Fitting a nanobody to a cupin surface

A protein surface that mixes charged side chains, nonpolar patches and exposed backbone poses a problem of compensation: a binder must make up for the water it displaces from polar groups while fitting closely against the nonpolar ones. The target here, a cupin domain-containing protein from Phenylobacterium, presents such a surface. The structures and binding effects described, however plausible, are predictions and have not been measured.

The target sequence is: MAHLAVKNVSTLNLASLAQELSGAWGRSVLGDVGGVKLKLFRTDGQGLDPEVHEDWAEALLMVEGDLTLVLDGEDVRLSAGDLQLIPAGCVHAIRPGAKAAFLLFDPEP

The starting nanobody is: QVQLQESGGGLVQAGGSLRLSCAASGSVSGIGSMDWDRQAPGKQRELVATITDTGVPIYADSVKGRFTISRDNAKNTVYLQMNSLKPEDTAVYYCNAFKVDSSRKPRDYWGQGTQVTVSS

This is the structural model for those sequences.
């Protein structure tokens, strides 16, 4: 039985693409699904100071490496394959020292 | 603070070409990626193309092969070459720049947009 080739559809390898990002918070926006942007990030040691989004949640999928997310003051250690929901109203930060890449599901308008 | 100014929009016949430019000014050090989004009347804003500070482009499937994103880091300017334009490319095109600022906070900056109209 002949297989139909998938045409005009891109496949992205997140780990490979992450290696093309700079470690100084390199970012690639990969697309949008139903109003949610898919953003790939890479960091090699820099953290992010606390933020809060009162009106939307985010989700963070670890692609490579490890990081510590601070979630309403509590450390959450994340590694490749972990998915973390960050609820609306939840203060969140990333501790310095991470060597990681992650995919952010971001409905930010 | 980063300010973005788009230019190069206009009216063009289907099959034609346009080149959009977006110049960044202000606190331009550390701009990580620059993007083009578009919004057609009655539709949600959508990604068209992105380019990282290392020059790696990603395109929406609807424009792949027709559009080319490039950047000139010395001028802090991103370009979108749009070839083989179709009426469905009609939209306001918005430029974005992303950076992590000196307060270690991620920031997106947006231009005011430039209209592209493709007539049949």
């Amino acid at each position: 039985m002949a297989h139909l080739a998938v045409k005009n559809v891109s496949t992205l390898n997140l780990a490979s693409l992450a290696q093309e990002l700079s470690g100084a918070w390199g970012r690639s926006v990969l697309g949008d699904v139903g109003g949610v942007k898919l953003k790939l990030f890479r960091t090699d040691g820099q953290g992010l100071d606390p933020e809060v989004h009162e009106d939307w949640a985010e989700a963070l999928l670890m692609v490579e490496g490890d990081l510590t997310l601070v979630l309403d003051g509590e450390d959450v250690r994340l590694s490749a394959g972990d998915l973390q929901l960050i609820p609306a109203g939840c203060v969140h930060a990333i501790r310095p020292g991470a060597k990681a890449a992650f995919l952010l599901f971001d409905p930010e308008p | 603070q980063v300010q973005l100014q788009e230019s190069g929009g206009g009216l063009v016949q289907a099959g034609g070409s346009l080149r959009l430019s977006c110049a960044a000014s202000g606190s331009v050090s550390g701009i990580g990626s620059m993007d083009w989004d578009r919004q057609a009347p009655g539709k949600q804003r959508e990604l068209v193309a992105t380019i990282t500070d290392t020059g790696v482009p990603i395109y929406a499937d609807s424009v792949k092969g027709r559009f080319t994103i490039s950047r000139d880091n010395a001028k802090n300017t991103v370009y979108l070459q749009m070839n083989s334009l179709k009426p469905e490319d009609t939209a306001v095109y918005y430029c974005n720049a992303f950076k992590v600022d000196s307060s270690r906070k991620p920031r997106d900056y947006w231009g005011q947009g430039t209209q592209v109209t493709v007539s049949s």

Residues are numbered sequentially along each chain, with no antibody numbering scheme. Each step makes a replacement in the best design so far.

The first step is T54V in CDR2, where threonine hydrogen-bonds to the backbone of target E20. Built from the starting design, the variant is predicted to be neither stronger nor weaker, and T54 stays. Valine only grazes E20, which suggests that the hydrogen bond contributes little in this setting.

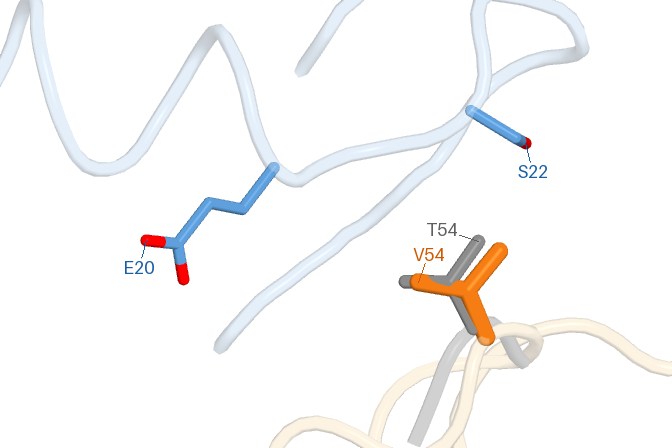
T54V beside target E20 and S22, with the old side chain gray, the new one orange and target residues blue. In every panel, a dashed line is a polar contact in that particular model; some don't hold up in repeat predictions, and the text doesn't count them.

N96Q lengthens a CDR3 side chain that hydrogen-bonds to target R27. The change decreases predicted affinity and is dropped. Glutamine still bonds to R27, but the salt bridges from binder D37 and D108 to target K37 and K39, respectively, disappear. Accommodating the extra methylene may disturb the surrounding fit.

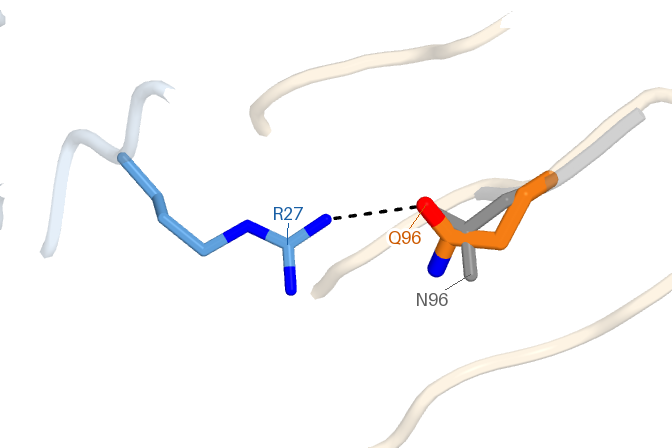
N96Q beside target R27.

T52E replaces a CDR2 threonine lying against target L21 and S28. With it, predicted binding improves, and the variant becomes the best design so far. Glutamate packs against L21 and G26 and hydrogen-bonds to the backbone of S22, while framework L47 gains contact with target L30 and G31. The longer reach and added packing apparently outweigh losses elsewhere, including the bond from binder D53 to S22.

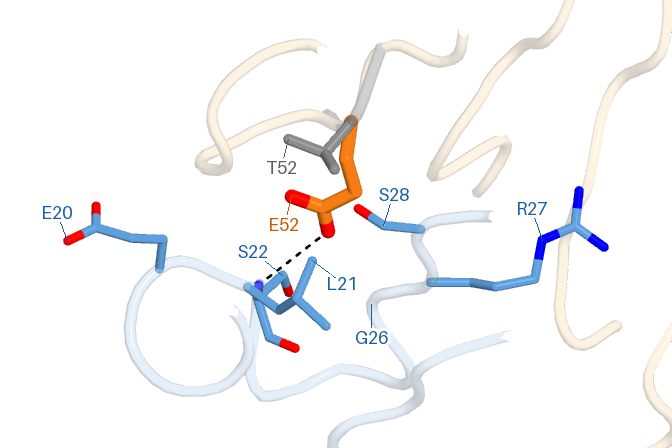
T52E among target L21, S22, G26 and S28.

T50P alters another CDR2 threonine, now resting against target S28. According to the prediction, it makes the binder far worse at holding the target, so T50 stays. Proline only brushes target V29, and binder L47 loses its backbone hydrogen bond to target D32. Proline restricts the backbone and lacks an amide hydrogen, so it may distort this stretch of the nanobody.

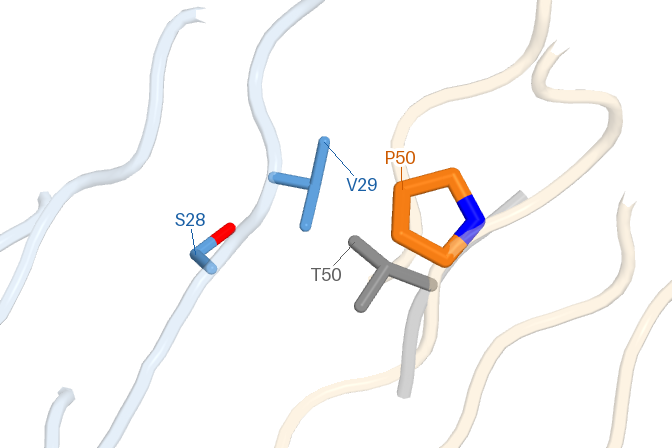
P50 overlaid on T50 in the T50P replacement, beside target S28 and V29.

In CDR3, P106K replaces a proline that touches target L48 and E51. Computed binding goes up relative to the best design so far, and the replacement is carried forward. Lysine keeps the L48 contact, adds target F41 and forms a salt bridge with E51. Both parts of the side chain seem useful, the hydrocarbon stem covering nonpolar surface and the charged tip meeting an acid.

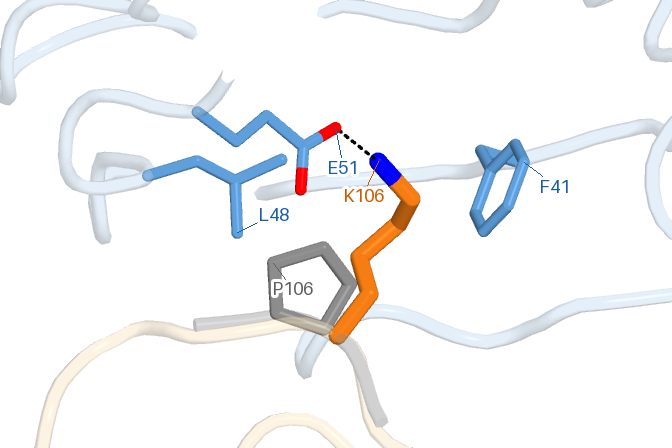
P106K among target F41, L48 and E51.

E52H exchanges the glutamate that contacts target L21, G26 and the S22 backbone. The variant is predicted to be the weaker binder, and E52 stays. Histidine lies against target E20 and L21 without bonding to S22, and binder L47 loses touch with target L30. The ring probably cannot place an acceptor where the flexible glutamate does.

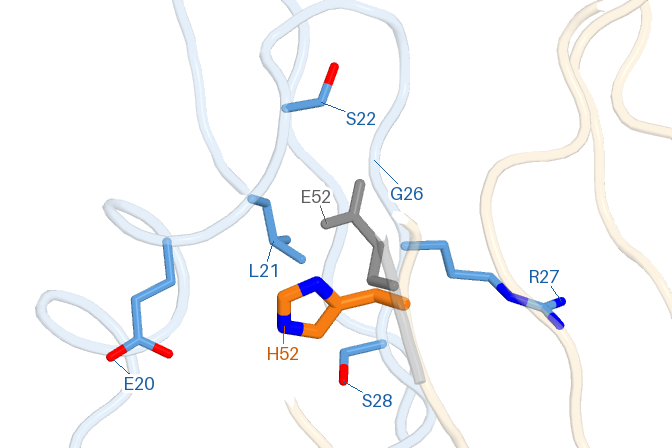
E52H among target E20, L21, S22 and G26.

D35W replaces a CDR1 aspartate that forms a salt bridge with target R27. The change sharply decreases predicted affinity and is discarded. No reliable bound arrangement emerges, so there are no new contacts to interpret. Lost charge pairing and the bulk of the indole are both plausible causes.

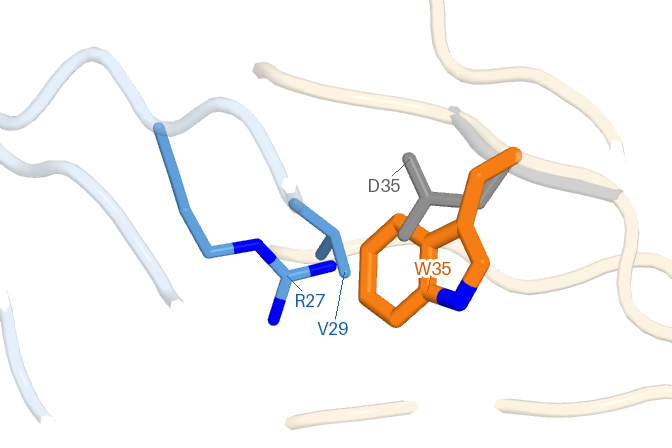
D35W laid onto the earlier design's pose, beside target R27 and V29.

K106R keeps the positive charge of the lysine that contacts target F41, L48 and E51. With arginine, predicted binding weakens greatly, and K106 stays. The variant cannot be placed on the target with confidence. Charge alone seems insufficient here: the broad guanidinium group may not fit a space that accepts lysine or proline.

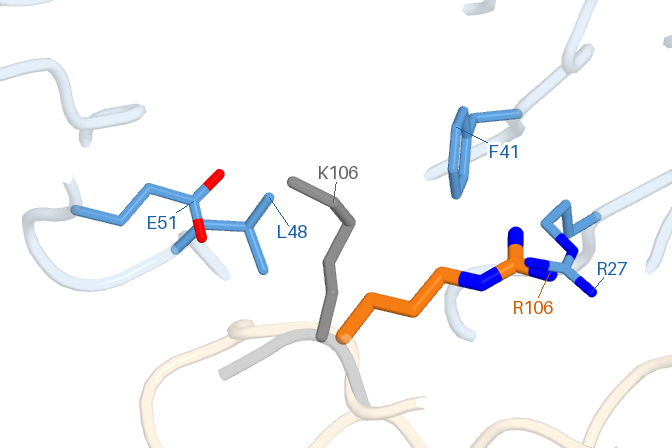
K106R laid onto the earlier design's pose, among target R27, F41, L48 and E51.

R104H changes a CDR3 arginine that lies along the target loop from Q46 to D49, engaging D49 through a salt bridge and a backbone-to-backbone hydrogen bond. The prediction leaves the binder no better or worse at holding the target, so R104 stays. Histidine retains the backbone bond and packing at D49. The salt bridge appears dispensable, perhaps because water competes for it.

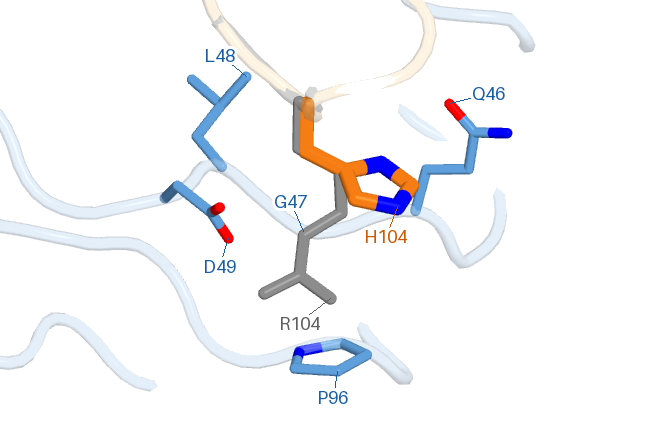
R104H beside target Q46, G47, L48 and D49.

R104S puts a much smaller residue in place of the same loop-hugging arginine. Computed binding is about level with the best design so far, which is unchanged. Serine preserves the backbone bond to target D49, touches L48 and hydrogen-bonds to Q46 and the G47 backbone. These new bonds may offset the losses, or the side chain may simply matter little.

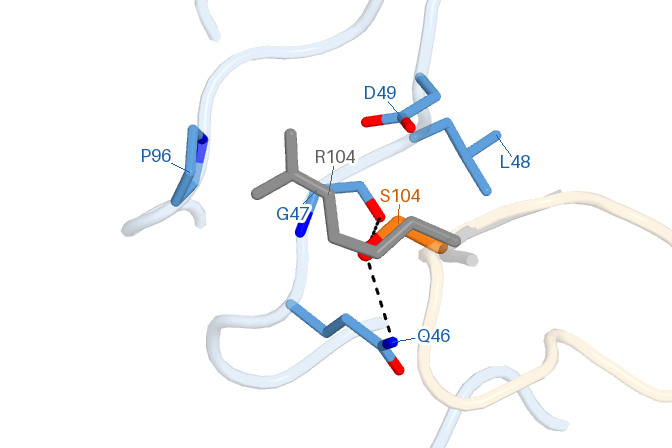
R104S beside target Q46, G47, L48 and D49.

E52Y puts a large aromatic ring where glutamate meets target L21, G26 and the S22 backbone. This variant is predicted to be a much weaker binder and is dropped. Tyrosine touches target E20 and L21 and hydrogen-bonds to S28, but the S22 bond is gone, and binder L47 loses its contacts with target L30, G31 and D32. As with histidine, a ring seems to find local contacts at the expense of the neighboring framework.

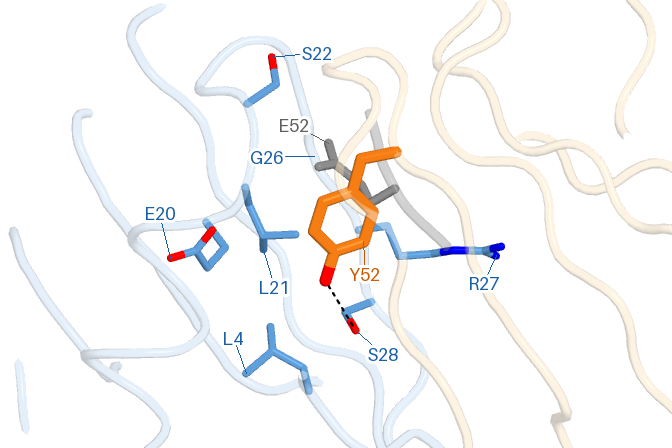
E52Y among target E20, L21, S22, G26 and S28.

D108Y replaces the CDR3 aspartate that forms a salt bridge with target R27. The change greatly decreases modelled affinity, and D108 stays. The prediction offers no trustworthy pose, leaving open whether the missing charge or the added bulk is responsible.

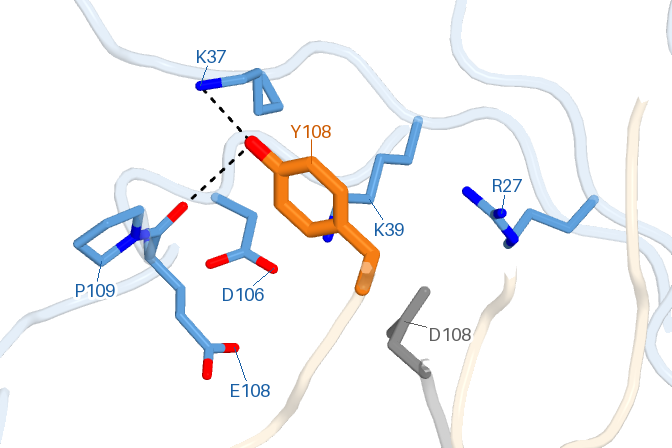
D108Y among target R27, K37, K39 and E108.

R104Q substitutes a neutral amide for the arginine paired with target D49. With it, predicted binding holds steady, and R104 is retained. Glutamine packs against D49 and keeps the backbone hydrogen bond. Every residue tried here makes that bond, suggesting that the main chain does the important work.

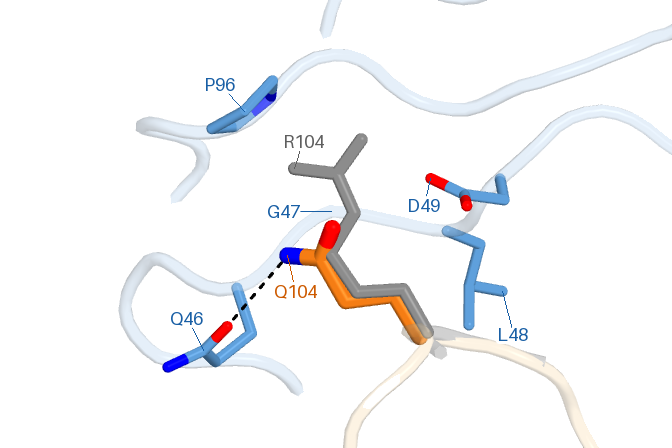
R104Q beside target Q46, G47, L48 and D49.

T54V is now made in the design carrying E52 and K106, where T54 hydrogen-bonds to the backbone of target S22 as well as E20. According to the prediction, it makes the binder far worse at holding the target, and it is rejected. No dependable pose is found. Valine resembles threonine in shape but lacks its hydroxyl, which may matter more now that it also engages S22. A replacement tolerated in one design need not be tolerated in its descendants.

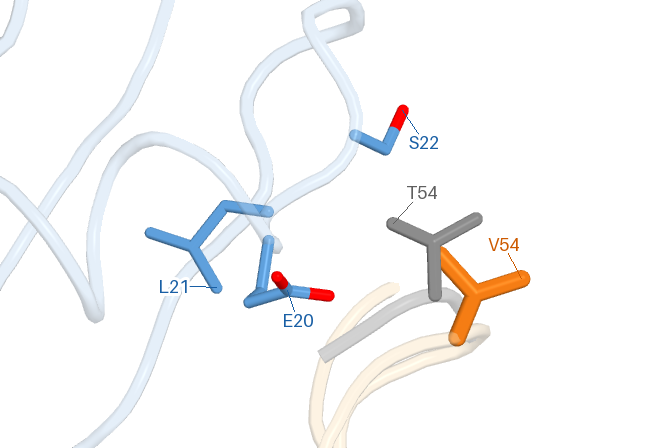
T54V laid onto the earlier design's pose, beside target E20, L21 and S22.

G32N adds a side chain at a CDR1 position with no consistent target contact. Computed binding rises, and the variant becomes the best design so far. Asparagine packs against target G26 and hydrogen-bonds to the backbone of R27. The short amide probably satisfies an exposed polar group on this strand without displacing other contacts.

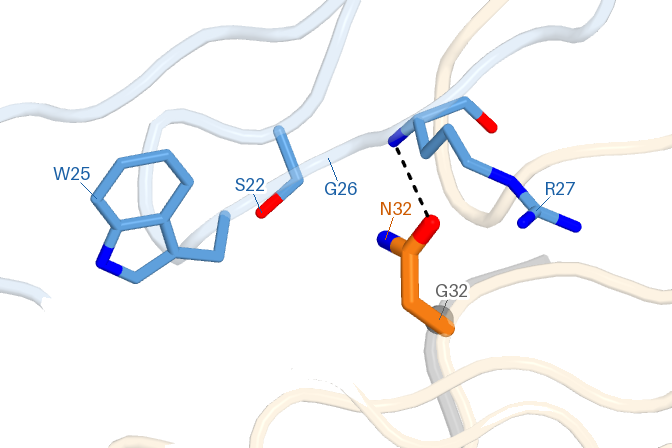
G32N beside target S22, W25, G26 and R27.

D108Q exchanges the CDR3 aspartate paired with target R27 for a neutral, somewhat longer side chain. The change decreases predicted affinity severely, and D108 stays. The nanobody shifts, glutamine only skims target K39 and E108, and binder S33 and L47 lose contacts. Since a modest amide fails as tyrosine does, the lost negative charge is the likelier shared cause.

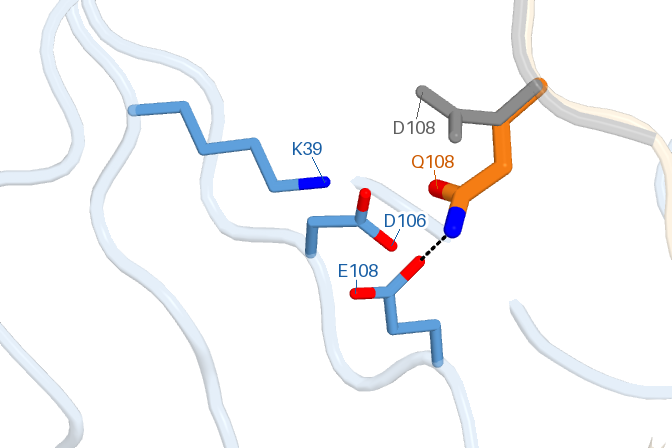
D108Q with the old binder laid onto the new pose, beside target K39, D106 and E108.

N32R replaces the asparagine that contacts target G26 and the R27 backbone. With arginine, predicted binding weakens, so N32 stays. The new side chain bonds to the backbone of target A24 instead. It is probably too long to reproduce the close fit of asparagine, and its charge may be unwelcome near R27.

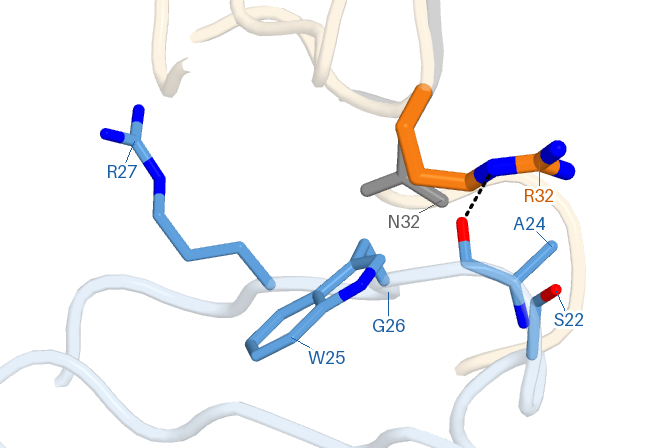
N32R beside target A24, W25, G26 and R27.

The best design overall carries G32N, T52E and P106K, and it is predicted to bind far better than the starting nanobody.

Its sequence is: QVQLQESGGGLVQAGGSLRLSCAASGSVSGINSMDWDRQAPGKQRELVATIEDTGVPIYADSVKGRFTISRDNAKNTVYLQMNSLKPEDTAVYYCNAFKVDSSRKKRDYWGQGTQVTVSS

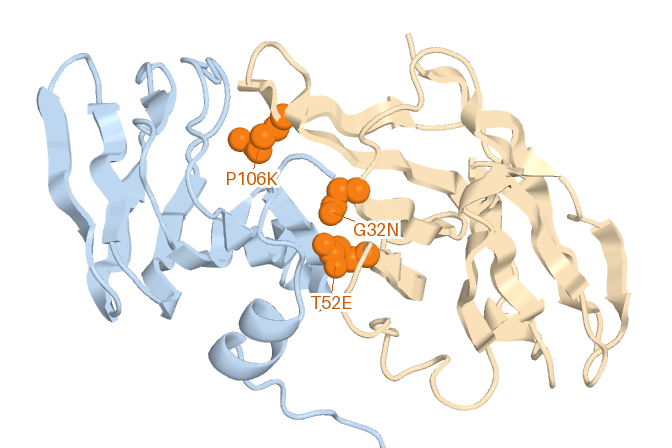
The whole final complex, with the target pale blue, the binder pale orange and side chains that differ from the start as orange spheres.

The predictions favor a binder organized around target R27, with short acidic side chains at binder positions 35 and 108 and asparagines at 32 and 96. In CDR2, they favor glutamate at 52 and, alongside it, threonine at 54, to engage the target backbone at E20 and S22. At 106 they favor lysine, whose stem covers target F41 and L48 while its tip reaches E51. Binder L47, I58, F98 and V100 supply nonpolar packing in the model, although no step tests them directly. Position 104 accepts varied polar side chains, all of which keep its backbone bond to target D49.

The predictions disfavor removing the acids that pair with R27, placing rings at 52 or proline at 50, lengthening the side chain at 96, and putting arginine at 32 or 106. With E52 and K106 in place, they also disfavor giving up the hydroxyl at 54.